# Mutations in a nanobody against a DUF4160 domain-containing protein

Target sequence, from a Hyphomicrobiales DUF4160 domain-containing protein: MLKTGKRDADADASVLEGYRFFFYSADGLEPAHIHVVKDGKEAKLWLNDVSVAVNLGYNARELGEIIRKTREHRGAFMEAWNGYFGN

Starting nanobody (VHH) sequence: EVQLVESGGGLVQPGGSLRLSCTASGMDITKHTVGWYRQAPGNQRELAATIDSRGNLKYADSVKGRFTISRDKNTVYLQMNSLKPEDTAVYYCHLEEELMPGLWLIYWGQGTQVTVSS

A model of the two together, with the target as the first chain:
Amino acid sequence: MLKTGKRDADADASVLEGYRFFFYSADGLEPAHIHVVKDGKEAKLWLNDVSVAVNLGYNARELGEIIRKTREHRGAFMEAWNGYFGN
Amino acid sequence: EVQLVESGGGLVQPGGSLRLSCTASGMDITKHTVGWYRQAPGNQRELAATIDSRGNLKYADSVKGRFTISRDKNTVYLQMNSLKPEDTAVYYCHLEEELMPGLWLIYWGQGTQVTVSS
């Protein structure tokens, strides 16, 4: 097994590539969505159709990358959202 | 439902001290990154101090040597000494719970006002 242990390193290698994905605990009454930050930039994407709700600082290439990553992991993100908020 | 409840803010003279507390009901915060952010009027919210699940500490440069973060199972504390007018801000308790690799759940407290003024 080549993988060595740290969760931040795992996240960077497999999910994030420097992006942090997160929910806010207070947002459960909104439609399912995800926040993405890197280097002081932030975006909000709706999980149902992976559309951009808010973009604060990402250029088109970065946003395209974020959309692709979100689509790739959409199922897992939706499961996490529904698991926490009871949807 | 986990909630972060802050206390300990108030008005204090320059050079004084305050101790902030944030209690997380129903959660063992030692398993997570937890700490304090602050927001002065007209500024963006900024990190003041955090402690992660391994006990690693981070402090903003502007508070090093004056602020000390600590915790027990369900409460995180910020001891603020040698307070200055520039420390005036709303201080927010912050907790990051990792739900899966690369995905976090972020909790914010309601904020507690700290005002340092003569």

The site centred on target strand residues R20 to Y24. The binder's CDR3 loop ran alongside them, its G102, W104 and I106 forming backbone hydrogen bonds with target F21, F23 and S25. Binder side chains also reached the target's helical residues A76, F77 and Y84.

All structures and changes in binding were computed, not measured. Numbering is sequential along each chain and follows no antibody scheme. Every mutation was made in the binder's CDR3, on the best design so far, termed the incumbent.

## L103S

The predicted result of L103S was much poorer binding. Binder L103 had rested against target F21, F22, F23, I34 and F77, whereas the mutant could not be placed reliably. Small, polar serine was probably unable to fill this hydrophobic pocket. The starting design was kept.

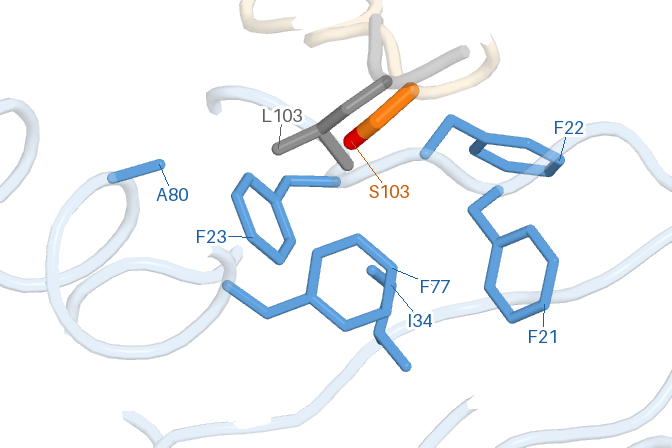
L103S with target F21, F22, F23, I34 and F77, showing the old side chain in gray, the new in orange and target residues in blue. Each close-up shows one of several predicted models, with close polar atoms joined by dashes; the text counts only contacts that most of the models share.

## G102N and L105F

G102N with L105F gave a large computed loss relative to the incumbent, with no dependable binding orientation. Binder G102 had bonded to the backbone of target F21, and L105 had contacted target F23, Y24, S25 and Y84. The loss could not be assigned to either mutation, and both were dropped.

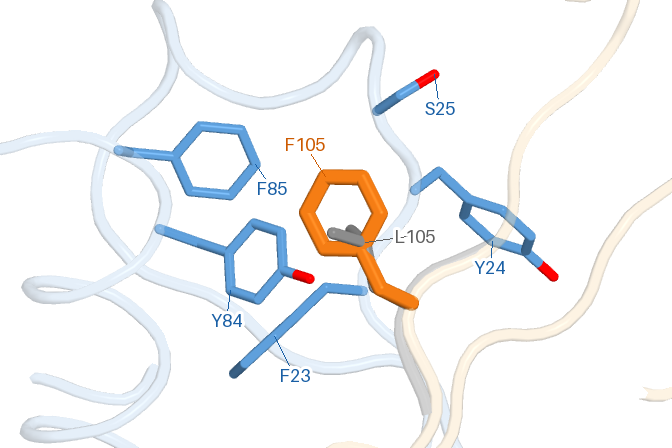
L105F with target F23, Y24, S25, Y84 and F85.

## G102R and Y107Q

In models of the complex, the G102R/Y107Q mutant bound about as favorably as the incumbent. Arginine kept the backbone bond to target F21, reached V15 and L16, and hydrogen-bonded to H73, but lay near the target's positively charged K69. Glutamine still touched target S25 but lacked tyrosine's hydrogen bond to Y84, and binder L105 lost contact with target Y24. Gains and losses may have cancelled, and the incumbent stood.

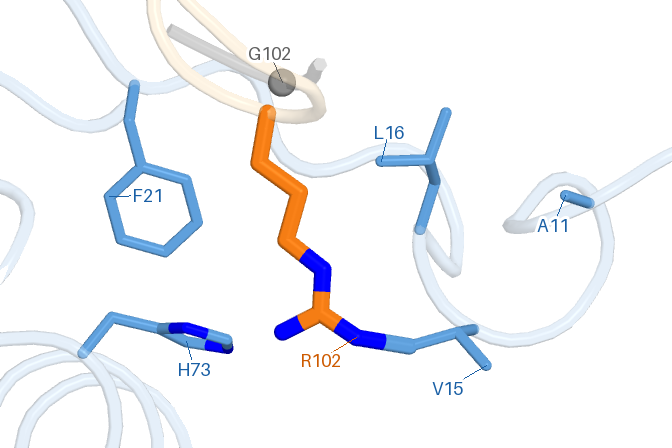
G102R with target V15, L16, F21 and H73.

## W104S

Bearing W104S, the binder had essentially unchanged predicted affinity. The pose shifted and tryptophan's packing against target R20 disappeared, but the backbone bonds to F21 and F23 persisted. This suggested that the position contributed mainly through its backbone. The mutation was not adopted.

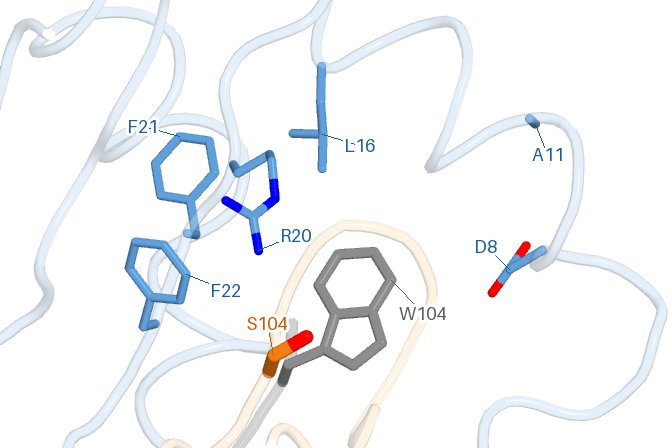
W104S with target R20, F21 and F22.

## W104V and I106F

For W104V combined with I106F, modelled binding worsened sharply. The original residues had paired with the target backbone and covered target R20, F22 and Y24. No credible complex emerged to show which contacts had suffered, and the pair was discarded.

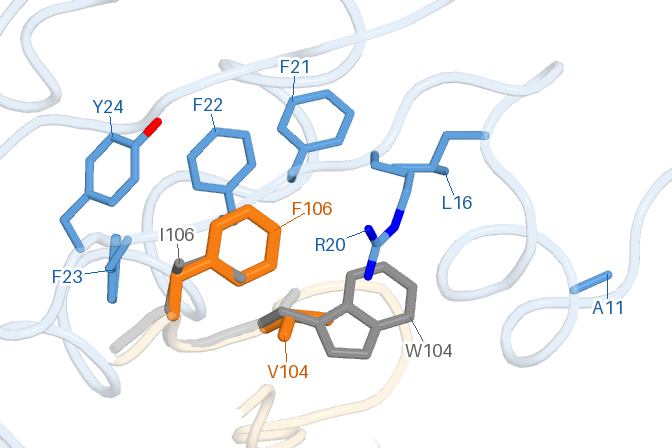
W104V and I106F with target R20, F21, F22, F23 and Y24.

## E98R and I106L

Together, E98R and I106L appeared inconsequential for predicted binding. Binder E98 had lacked a stable partner, while arginine formed a salt bridge with target D12. Leucine preserved isoleucine's contacts and added a hydrogen bond to target S25. In the shifted pose, binder M100 reached target F77, and binder G102 and W104 engaged target D12. These additions brought no clear advantage, so the incumbent remained.

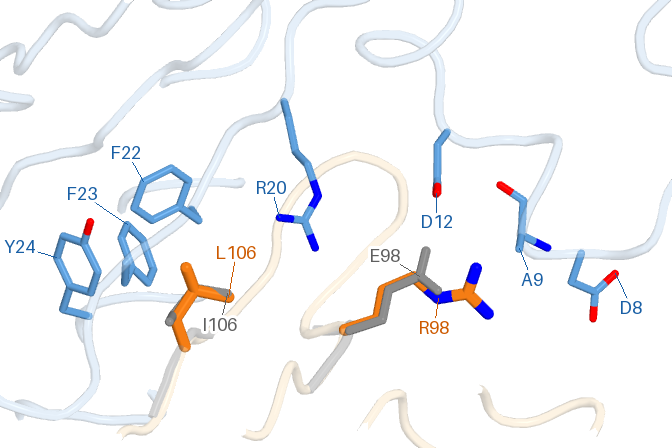
E98R and I106L with target D12, F22, F23 and Y24.

## L105S

The outcome for L105S was far poorer computed binding. Leucine had lain against target F23, Y24, S25 and Y84, and the serine mutant had no well-defined pose. Serine was probably too short to cover this largely aromatic surface, and it was rejected.

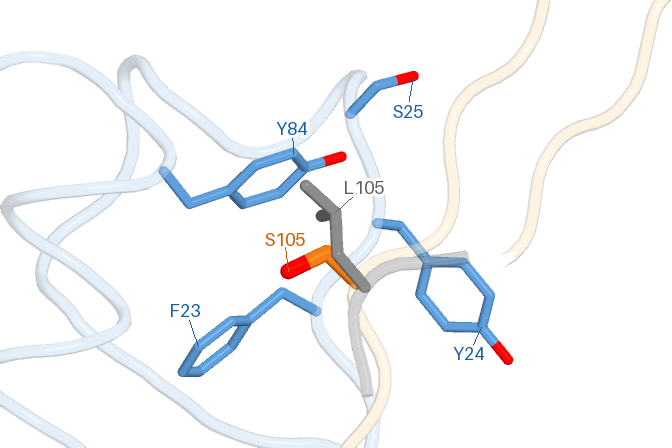
L105S with target F23, Y24, S25 and Y84.

## L103K and Y107F

When L103K and Y107F were examined together, the prediction was a large loss, without a reliable complex. Lysine would put a charge into the target's hydrophobic pocket, while phenylalanine lacks the hydroxyl available for bonding to target Y84. The charge was the likelier cause given L103S, although it was not tested alone. Neither mutation was kept.

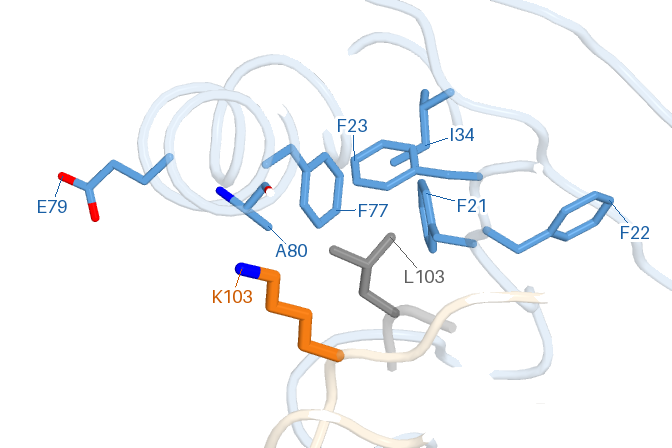
L103K, laid onto the earlier design's pose, with target F21, F22, F23, I34 and F77.

## I106F

In the modelled complex, the I106F mutant bound less favorably than the incumbent. Phenylalanine retained the packing against target F22 and Y24 and the backbone bonds to F23 and S25, and it also reached target R20. The contacts did not explain the decline. Isoleucine stayed.

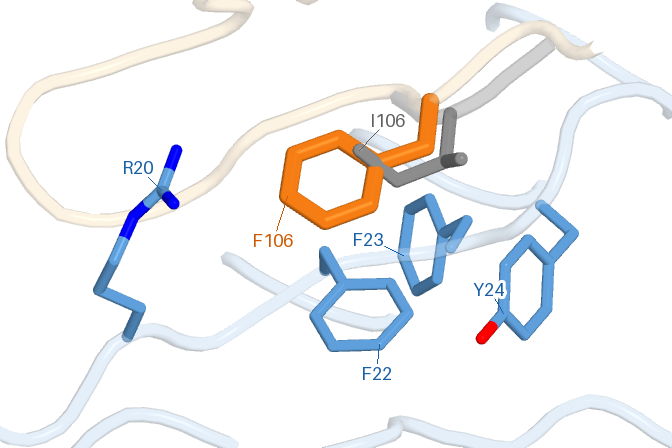
I106F with target R20, F22, F23 and Y24.

## G102T and L105R

Carrying G102T and L105R, the binder was predicted to bind more strongly. The pose shifted, with threonine maintaining the backbone bond to target F21. Arginine lost leucine's contact with target Y24 but still met F23, S25 and Y84. Its long chain and flat, charged tip may suit aromatic neighbours, although neither mutation could be credited separately. This mutant became the incumbent.

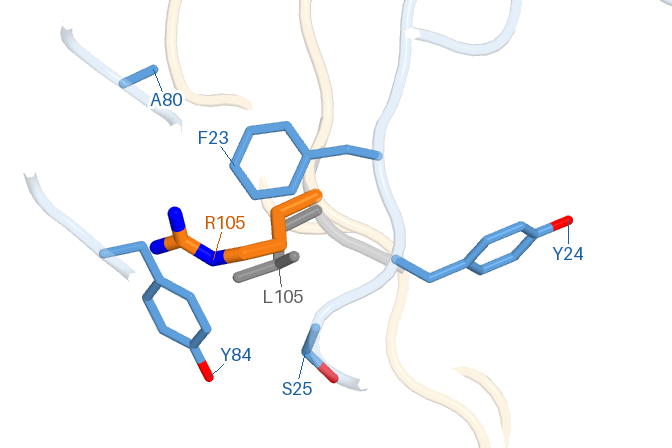
L105R with target F23, Y24, S25 and Y84.

## R105M and I106F

With R105M and I106F, computed binding worsened. Methionine added target Y24 and F85 to arginine's contacts, phenylalanine again reached target R20, and binder Y107 regained a hydrogen bond to target Y84 as the pose moved. I106F had been unfavorable alone and may have contributed here. Both mutations were set aside.

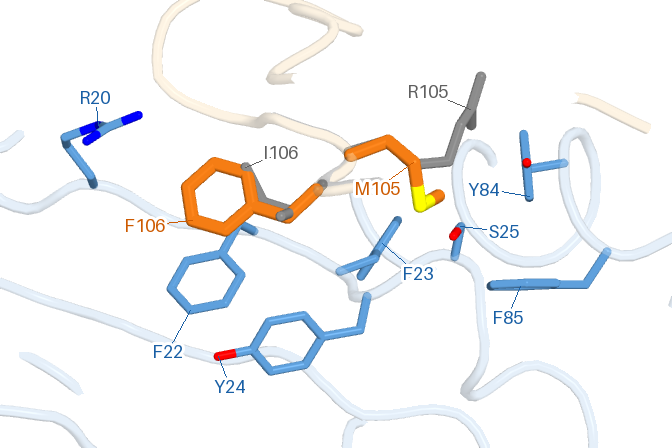
R105M and I106F with target R20, F22, F23, Y24, Y84 and F85.

## L103M and R105K

The L103M/R105K pair appeared highly detrimental to predicted binding. Leucine had occupied the target pocket and arginine had covered target F23, S25 and Y84, but the mutant could not be positioned with confidence. Hydrophobicity and charge were conserved, so side-chain shape may have mattered at one or both positions. The incumbent was unchanged.

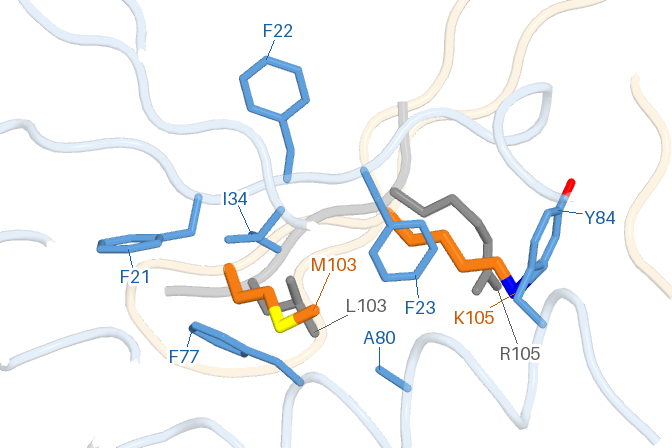
L103M and R105K with target F21, F23, I34, F77 and Y84.

## L103F

The net prediction for L103F was improved binding. In a shifted pose, phenylalanine kept leucine's contacts with target F21, F22, F23, I34 and F77 and extended to A80. The larger ring plausibly filled the aromatic pocket more completely. L103F joined G102T and L105R in the incumbent.

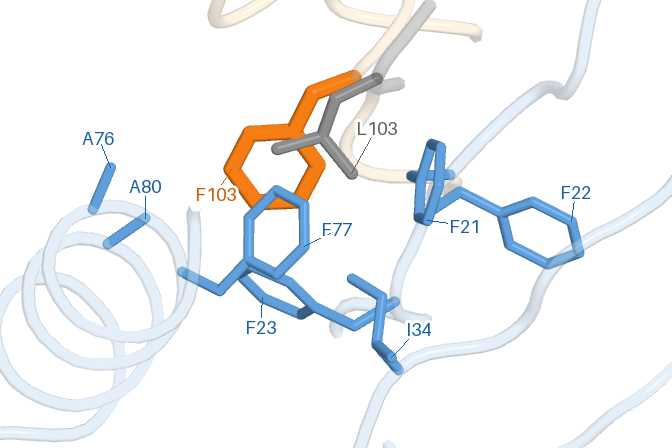
L103F, with the old binder laid onto the new pose, among target F21, F22, F23, I34, F77 and A80.

## E96F

Evaluation of E96F gave a large computed loss against the incumbent. Glutamate had formed a salt bridge with target R20, whereas phenylalanine found no consistent partner and the pose moved. The charge pair probably helped to hold the loop in place, and binder E96 was retained.

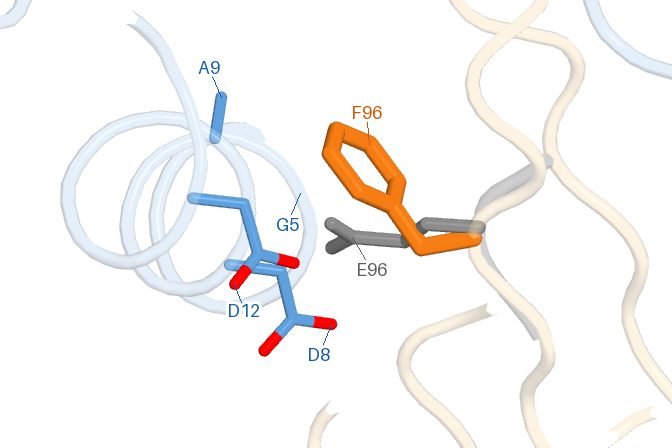
E96F, with the old binder laid onto the new pose, near target G5, D8, A9 and D12.

## E96Y and Y107W

In the models, the E96Y/Y107W mutant bound far less favorably and had no trustworthy pose. Tyrosine could not reproduce the salt bridge to target R20, and tryptophan added bulk where binder Y107 had touched target S25. Given E96F, the missing charge may have been enough to cause the loss. The pair was rejected.

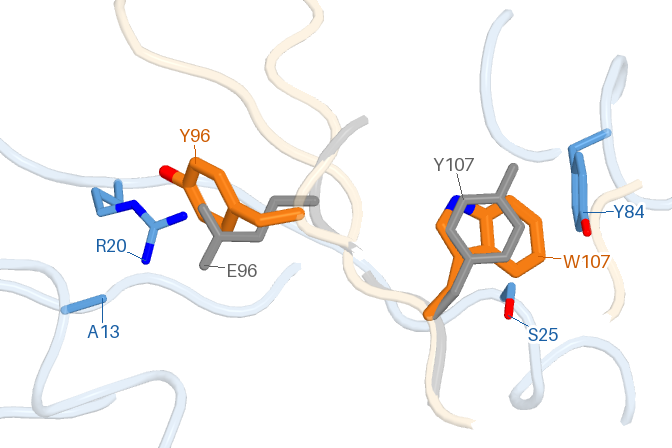
E96Y and Y107W, laid onto the earlier design's pose, with target A13, R20, S25 and Y84.

## W104Y and Y107T

Bearing W104Y and Y107T, the binder was expected to bind more strongly. Like tryptophan, tyrosine at 104 lay against target R20 and kept the backbone bonds to F21 and F23. Threonine at 107 preserved the contact with target S25 and added a hydrogen bond to it. That bond may have helped, but the mutations were not separated. Both entered the incumbent.

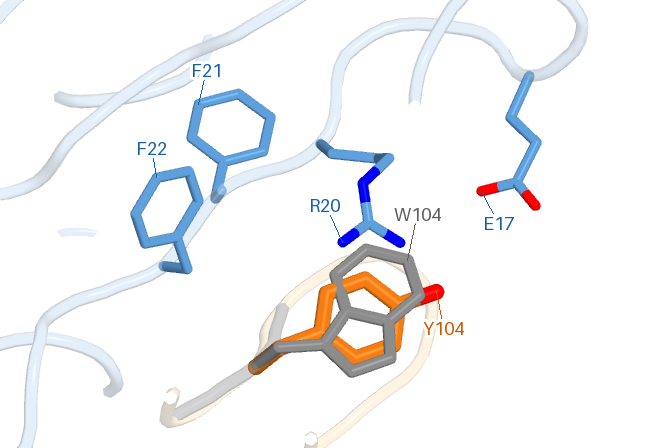
W104Y with target E17, R20, F21 and F22.

## R105I

In the case of R105I, predicted binding worsened. Isoleucine touched target F23, S25 and Y84 just as arginine had, so the contacts alone gave no explanation. Arginine's reach or its attraction to aromatic rings may have mattered, and it was kept.

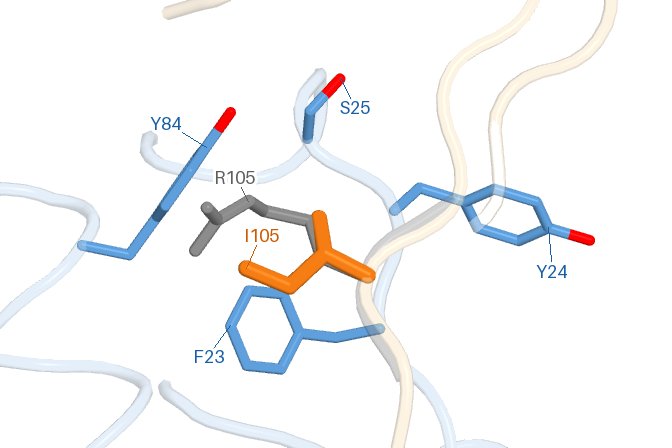
R105I, with the old binder laid onto the new pose, beside target F23, Y24, S25 and Y84.

## F103V

F103V appeared severely detrimental to modelled binding, leaving no convincing complex. Phenylalanine had contacted both the strand and helix sides of the target pocket. Valine is hydrophobic but was probably too short to span it, and the incumbent stood.

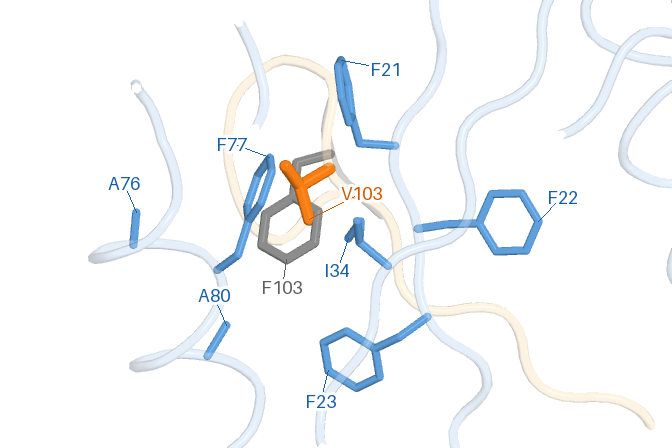
F103V, laid onto the earlier design's pose, with target F21, F22, F23, I34, F77 and A80.

## L99Y

The computed result for L99Y was poorer binding. Tyrosine kept leucine's contact with target F23 and added A80 while the pose shifted. These contacts did not account for the loss, and leucine was retained.

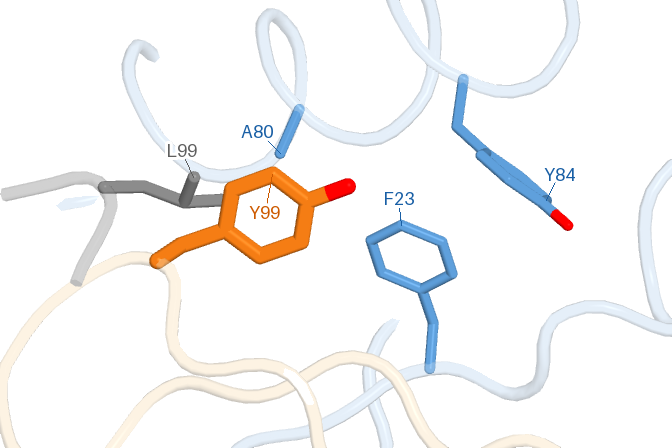
L99Y with target F23, A80 and Y84.

## Final design

The best design carried G102T, L103F, W104Y, L105R and Y107T. Its predicted binding was far better than that of the starting design, and its interface was modelled with confidence.

Final sequence: EVQLVESGGGLVQPGGSLRLSCTASGMDITKHTVGWYRQAPGNQRELAATIDSRGNLKYADSVKGRFTISRDKNTVYLQMNSLKPEDTAVYYCHLEEELMPTFYRITWGQGTQVTVSS

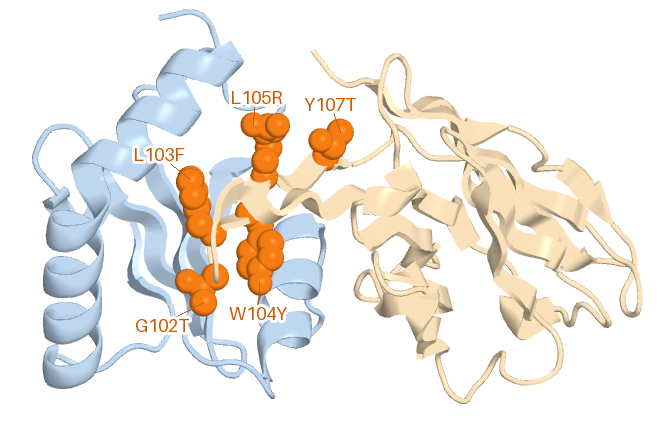
The whole final complex, with the target pale blue, the binder pale orange and side chains that differ from the start as orange spheres.

## What the target wants from a binder

The predictions favored a CDR3 paired with the target strand, with binder positions 102, 104 and 106 bonding through their backbones to target F21, F23 and S25. In the final model, binder Y37, R45, H94 and W108 also engaged the target between G5 and D10, although these positions were never varied.

The clearest side-chain preferences were a large hydrophobic residue at binder position 103, best met by phenylalanine, and glutamate at 96 opposite target R20. Arginine was favored at 105, against target F23 and Y84, as were isoleucine or leucine at 106 and leucine at 99. Positions 102, 104 and 107 accepted more varied chemistry, and their final threonine, tyrosine and threonine were each introduced only alongside another mutation.

The models argued against small residues at 103, serine at 105, aromatic replacements for E96, phenylalanine at 106, tyrosine at 99 and, probably, a charge in the pocket. Additional contacts alone did not reliably improve predicted binding.